# Varying a nanobody against an iron-molybdenum cofactor biosynthesis domain

Our target was a dinitrogenase iron-molybdenum cofactor biosynthesis domain-containing protein from the Asgard group.

Target sequence, possibly a single domain: MKVAIPVSSKIDNPTMFNRFGRAKYFCIIETEDETAVFLDNPAVDARGGAGLRAVEFLVENGVQSVIVPQLGPNADRALRAANVSIFQGEQLPVKDLISKLKNEDLRKI

Starting nanobody, numbered sequentially along the chain: QVQLVESGGGLVQAGGSLRLSCAASGSSFIFLFMGWYRQAPGKQRELVAAISRKQVAIYADSVKGRFTLSRDNAKNTVYLQMNSLKPEDTAVYYCNVFSGGSYWGQGTQVTVSS

Predicted starting complex, target first:
């Protein structure tokens, strides 16, 4: 399952960024083998519609779920319309969030 | 290859209305999102509105309550009704459709005179 987490840096095991659509990067993790890639978020500097553009980008990259902080209403609507599962996370390192997801310790919203 | 045919732009006085249309052809895709972006001279392209195949609409804050987006899935066509137009709505309006990738129209000019 491909999971995206918003991050502000490409360092090893970065902490989740506090915004979804304006994150500088997305960390895309395959949960079966925990391989990860970092992708530049094309929506980071969007004047409007950053949430929608970010969702479209993640869908293009085969993302099935996100671990996110608080969402604005447009990002929420776009994720649900795209059938992307939404998990509520805290600003924790990516590896901790993936561990919590695998243990069913994250709220699905 | 997806082709987008935009219509309905033009010159209108402030307080007036315009209706934009965009028909998608050349594909059997049912697009996840259809909608409109706009770009004023010297500014970045910005979302105006988008609507999902299930009729869930997303609007930019600057147009909410004045603009209405609708789509006809059978015709692969999206419509933007623009009411209470202001000079700051002056821009090139681009049709956009998304399903696994984005496709863009050539743009249609909307000019709102004071």
């Amino acid at each position: 399952m491909k999971v995206a987490i918003p991050v502000s840096s490409k360092i090893d095991n970065p902490t989740m960024f506090n915004r979804f659509g304006r994150a500088k990067y997305f960390c895309i993790i395959e949960t079966e083998d925990e391989t990860a890639v970092f992708l530049d978020n094309p929506a980071v500097d969007a004047r409007g519609g950053a949430g929608l553009r970010a969702v479209e980008f993640l869908v293009e990259n085969g993302v099935q779920s996100v671990i996110v902080p608080q969402l604005g209403p447009n990002a929420d609507r776009a994720l649900r319309a795209a059938n992307v599962s939404i998990f509520q996370g805290e600003q924790l390192p990516v590896k901790d969030l993936i561990s919590k997801l695998k243990n069913e310790d994250l709220r699905k919203i | 290859q997806v082709q987008l045919v935009e219509s309905g732009g033009g010159l209108v006085q402030a307080g007036g209305s315009l209706r934009l249309s965009c028909a998608a052809s050349g594909s059997s895709f049912i697009f996840l999102f259809m909608g409109w972006y706009r770009q004023a001279p010297g500014k970045q392209r910005e979302l105006v509105a988008a609507i999902s195949r299930k009729q869930v609409a997303i609007y930019a804050d600057s147009v909410k309550g004045r603009f209405t987006l609708s789509r006809d899935n059978a015709k692969n066509t999206v419509y933007l009704q623009m009411n209470s137009l202001k000079p700051e709505d002056t821009a090139v309006y681009y049709c956009n459709v998304f399903s696994g990738g984005s496709y863009w129209g050539q743009g249609t000019q909307v000019t709102v005179s004071s």

Nobody measured binding here; every structure and effect you will see came from a prediction model.

## 1. I58H and F98E

We began with I58H in CDR2 and F98E in CDR3, which were predicted to destabilize the complex severely. In the starting design, our first template, binder I58 lay against target N74, R77 and A78, while binder F98 covered target E56, V59 and E60. The variant could not be placed reliably. Look at position 98: a glutamate there would face two target glutamates, so repulsion is plausible, although histidine at 58 may share the blame. We kept the template.

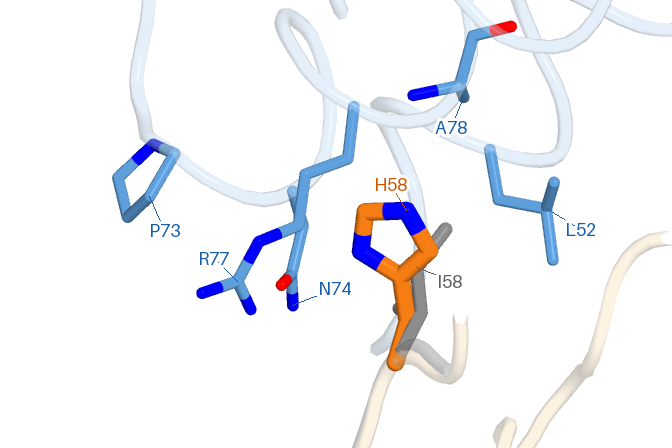
I58H, laid onto the template's pose near target N74, R77 and A78, with the old side chain gray, the new one orange and target residues blue. Only one of the repeated predictions is pictured each time, with dashes for its possible hydrogen bonds; a bond that most other predictions lack is treated as absent in the text.

## 2. F33Q, A50N, I58T and F98R

With F33Q, A50N, I58T and F98R, predicted affinity fell steeply. Binder F33, in CDR1, had nestled among target L52, E56, A78 and A81, and binder A50 had grazed target L52. No convincing pose emerged for the variant. You might expect arginine at 98 to suit the target's glutamates, but all four mutations replaced nonpolar side chains with polar ones, which probably cost more than any charge pairing could repay. The template stayed.

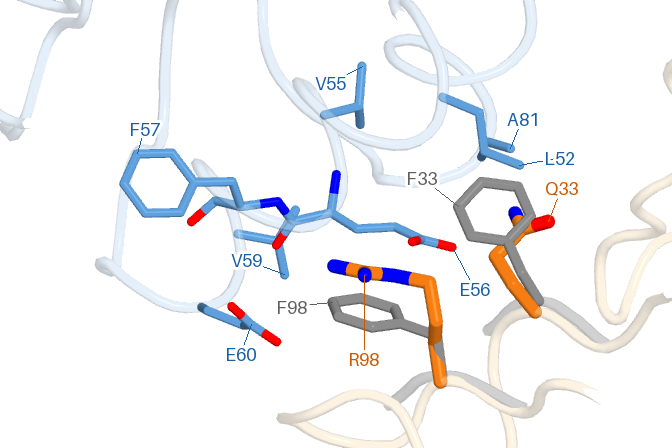
F33Q and F98R, laid onto the template's pose near target L52, E56, V59, E60 and A81.

## 3. F33D, V56W, I58D and G101Y

The variant carrying F33D, V56W, I58D and G101Y was far inferior by the score. In the template, binder V56 in CDR2 leaned on target R77, and binder G101 in CDR3 just reached target E60. The model lost confidence in the docking, so we can only infer a cause. Aspartate is costly to bury, and at 33 it would sit near the target's nonpolar L52 and acidic E56. The second aspartate and the two new rings could also have hurt. None was retained.

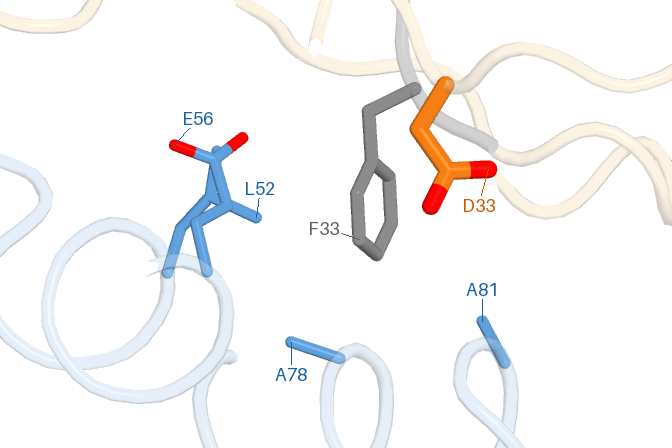
F33D, laid onto the template's pose among target L52, E56, A78 and A81.

## 4. S99D

Next came S99D in CDR3, which was predicted to stabilize the complex. Neither the serine nor the aspartate made a lasting contact with the target, so the contacts do not explain the gain. Perhaps aspartate influenced the shape of the loop that presents its neighbor, binder F98. This variant became the template.

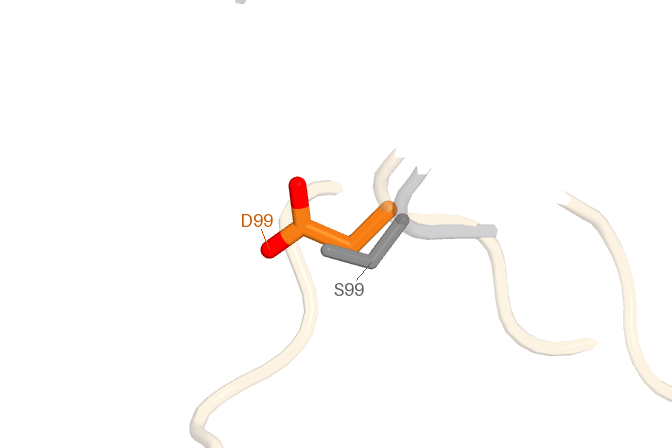
S99D, with no target residue close enough to be drawn.

## 5. G101R

G101R left predicted affinity essentially unchanged. The binder's glycine had brushed target E60, so a salt bridge was conceivable, but the arginine found no persistent partner. This position apparently had room for a long, charged side chain without profiting from it. We kept glycine in the template.

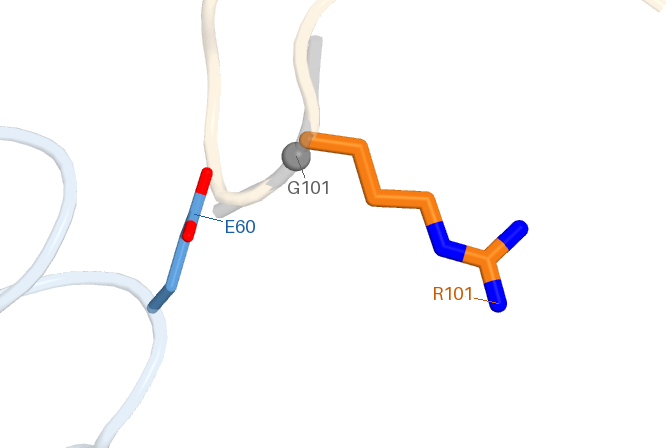
G101R shown with target E60.

## 6. L32F and G101N

Pairing L32F with G101N was predicted to destabilize the complex greatly. Binder L32, in CDR1, had rested on target A82, and binder G101 had been at the fringe near target E60. The variant had no trustworthy pose. Since 101 had just accepted arginine, suspicion falls on 32, where a rigid ring may fit poorly against the target helix. Neither mutation was tested alone, and neither was kept.

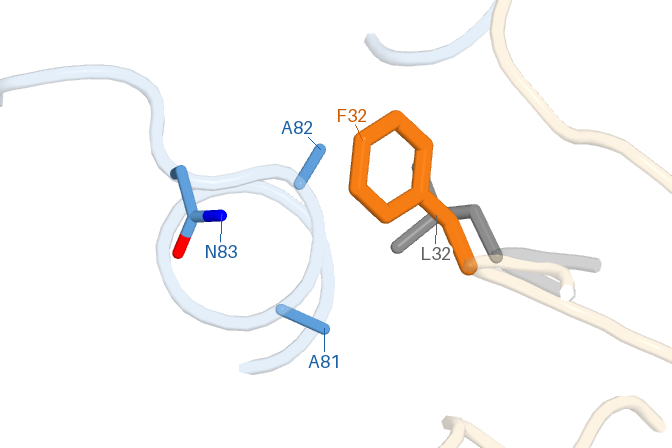
L32F beside target A81, A82 and N83.

## 7. L32M, V56L, F98E and G101S

Predicted affinity dropped sharply with L32M, V56L, F98E and G101S. These mutations reshaped the binder side chains meeting target A82 and R77, altered the glycine near target E60, and again put an acid opposite target E56 and E60. The model could not settle on a binding arrangement. F98E was the most drastic chemical change and is a reasonable suspect, though it was not isolated. The template stood.

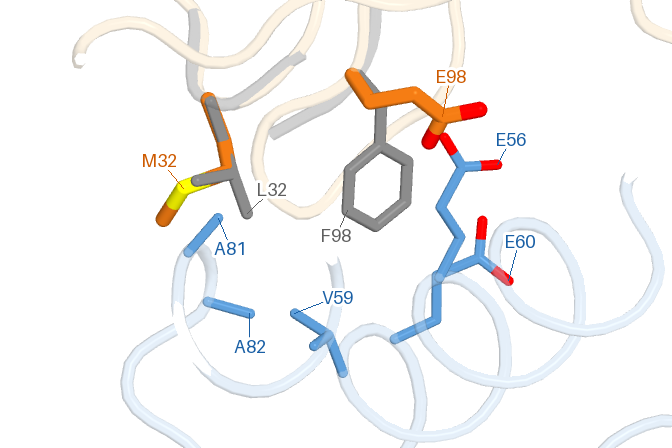
F98E and L32M, laid onto the template's pose near target E56, V59, E60, A81 and A82.

## 8. I30T, L32I, Q55G and G101R

The combination of I30T, L32I, Q55G and G101R was superior by the score. Binder I32 met target A82 just as leucine had, preserving an aliphatic contact. Binder positions 30 in CDR1 and 55 in CDR2 had no stable target contact before or after, and R101 gave up the glycine's faint touch on target E60. No new interaction accounts for the gain, and G101R alone had been neutral, so the cause remains open. All four mutations entered the template.

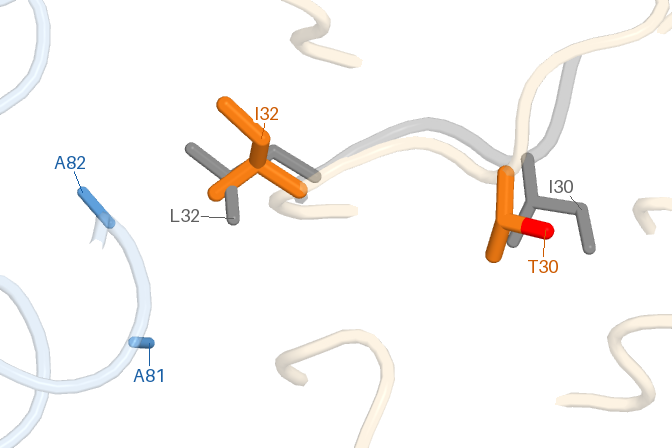
L32I and I30T, shown with target A81 and A82.

## 9. Y59K and F98Y

For Y59K with F98Y, the prediction was a large loss of affinity. Binder Y59, in CDR2, had initially formed a backbone hydrogen bond to target N74, but by now only skimmed it. Binder F98 still lay across target E56, V59 and E60. The variant's placement was unreliable. Either a lysine near the target's R77 region or a hydroxyl on the ring at 98 could have been responsible. We left the template alone.

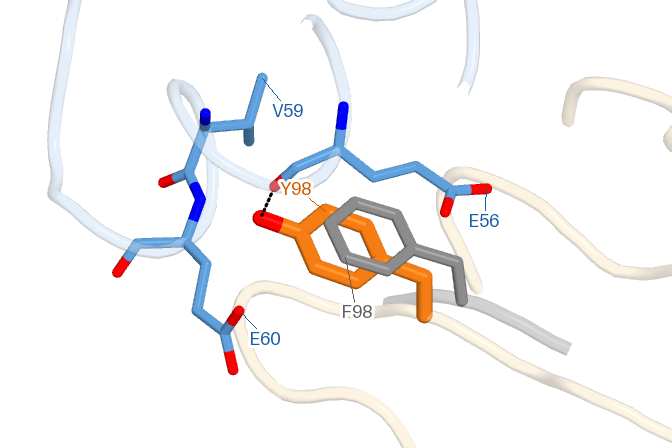
F98Y near target E56, V59 and E60.

## 10. I32V, I58P, N96S and G100A

Together, I32V, I58P, N96S and G100A were predicted to destabilize the complex badly. Binder I32 had contacted target A82, and binder I58 had contacted target N74 and R77. In CDR3, N96 had lightly touched target E56, and G100 target V59 and E60. No credible pose remained. Proline removes a backbone hydrogen-bond donor and can distort a strand, so I58P is a plausible culprit, though the other mutations may have contributed. We carried none forward.

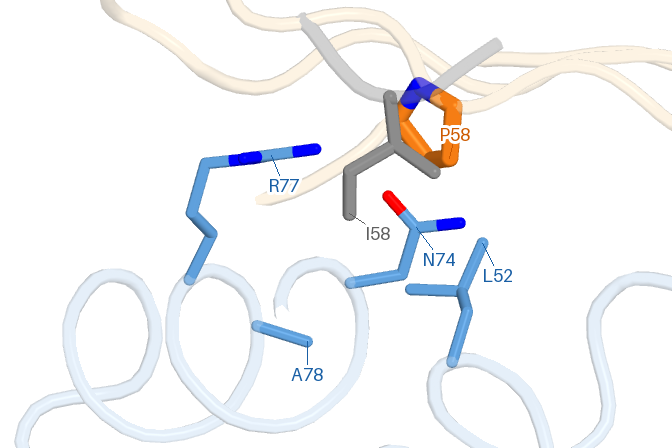
I58P near target L52, N74, R77 and A78.

## 11. F29S and S52A

Predicted affinity rose with F29S in CDR1 and S52A in CDR2. Binder position 29 had no consistent contact in either form, and binder position 52 grazed target A81 both as serine and as alanine. Losing a hydroxyl beside that target methyl group might help, as might removing an unengaged aromatic ring, but the contacts cannot tell us. Both mutations joined the template.

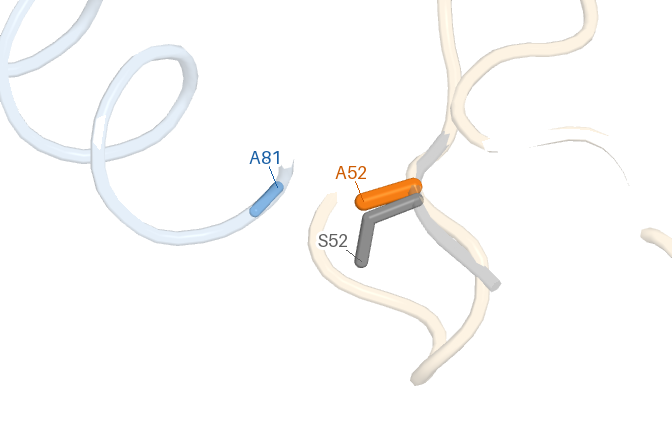
S52A beside target A81.

## 12. I32L, A52S, R53S and V56I

A variant with I32L, A52S, R53S and V56I was inferior by the score. Yet the binder's contacts looked the same: 32 met target A82, 52 brushed target A81, 56 leaned on target R77, and 53 had no regular partner. Notice that two of these mutations reversed changes from earlier gains. That fits a preference for I32 or A52 without establishing either. The template was unchanged.

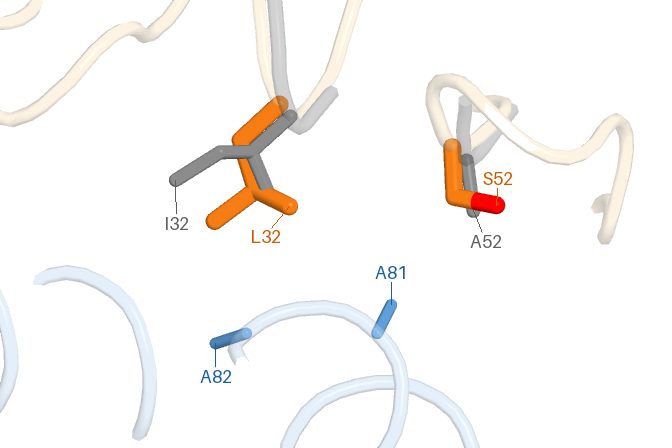
I32L and A52S, shown with target A81 and A82.

## 13. F33Y and F98L

F33Y and F98L lowered predicted affinity dramatically. Binder F33 had occupied the patch formed by target L52, E56, A78 and A81, and binder F98 had spanned target E56, V59 and E60. The model no longer docked the nanobody with confidence. Tyrosine might push a hydroxyl into a largely nonpolar site, while leucine would lose the ring's broad, flat surface. We could not separate those effects, and we kept both phenylalanines.

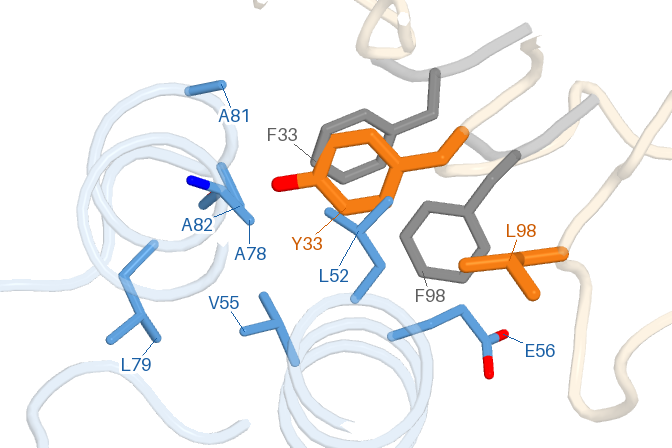
F33Y and F98L, with target residues including L52, E56, A78 and A81.

## 14. F98Y

On its own, F98Y was predicted to destabilize the complex severely. The binder's phenylalanine had lain over target E56, V59 and E60, and one added hydroxyl was enough to leave the pose uncertain. I would infer a close fit, with little room or no suitable partner for that oxygen. This mutation could also account for the loss in variant 9 without any help from Y59K. F98 stayed in the template.

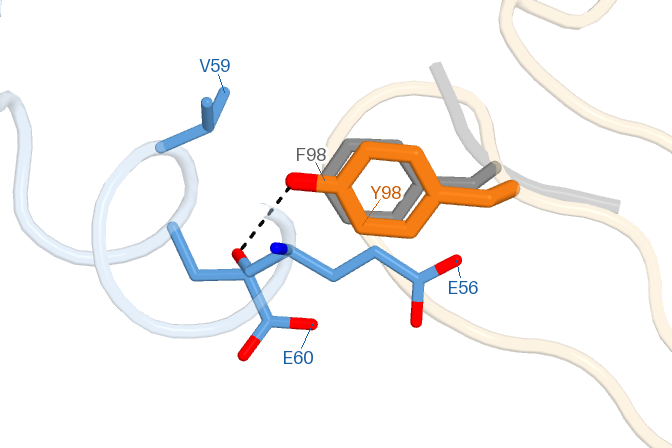
F98Y shown with target E56, V59 and E60.

## 15. G100R

By the score, G100R was about level with the template. The binder's glycine had made glancing contact with target V59 and E60, and the arginine retained only a light touch on E60. As at 101, a positive charge near this acidic edge brought no evident reward, perhaps because the side chain stayed mostly in solvent. We did not adopt it.

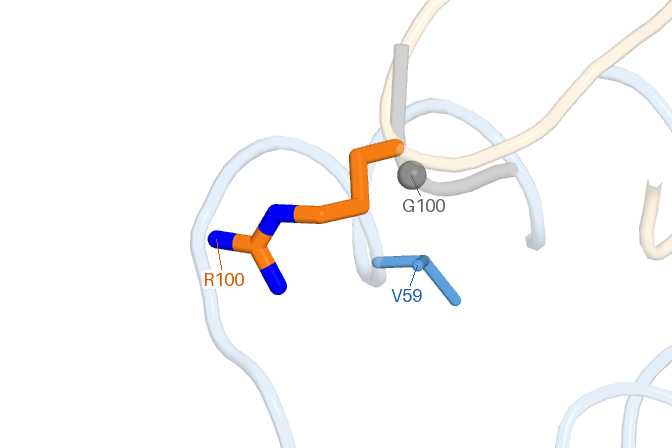
G100R shown with target V59.

## 16. I58V

With I58V, predicted affinity fell a long way. Binder I58 had rested against target N74, and the valine contacted both N74 and R77, so the contacts alone do not explain the loss. Valine is one carbon smaller, and the fit may depend on the shape isoleucine supplies. Notice that reaching an additional target residue did not make a better design. We kept isoleucine.

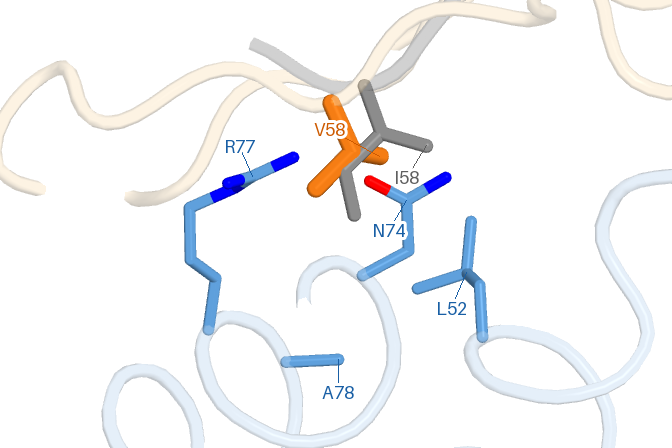
I58V near target L52, N74, R77 and A78.

## What the predictions favored

The best design was variant 11, which carried F29S, I30T, L32I, S52A, Q55G, S99D and G101R. It was far superior to the start by the score, although its modelled interface was only moderately confident.

Final sequence: QVQLVESGGGLVQAGGSLRLSCAASGSSSTFIFMGWYRQAPGKQRELVAAIARKGVAIYADSVKGRFTLSRDNAKNTVYLQMNSLKPEDTAVYYCNVFDGRSYWGQGTQVTVSS

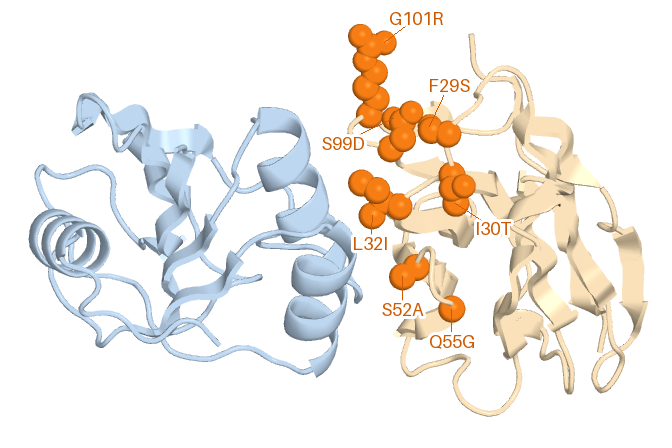
The final complex, with the target pale blue, the binder pale orange and side chains that differ from the start as orange spheres.

So what did this target want? The predictions favored nonpolar side chains against its helices. Binder F33 covered target L52, E56, A78 and A81, binder F98 spanned target E56, V59 and E60, and binder I58 met target N74. Every variant that altered one of those three was far inferior. The evidence was cleanest for phenylalanine at 98 and isoleucine at 58, where even conservative single mutations were costly; F33 was only changed in combination.

Around that core, the best design used aliphatic binder residues: I32 on target A82, V56 on target R77, and framework L47 on target G49 and L52. Binder K43 remained near the like-charged target R47, and neither framework position was varied.

The predicted gains came from mutations at or beyond the edge of the interface, and only S99D earned individual credit. The predictions therefore favored keeping the core intact and exploring the surrounding loops. They argued against polar or charged replacements in that core, a hydroxyl at 98 or a shorter side chain at 58, and they showed no benefit from simply adding arginine near the target's glutamates.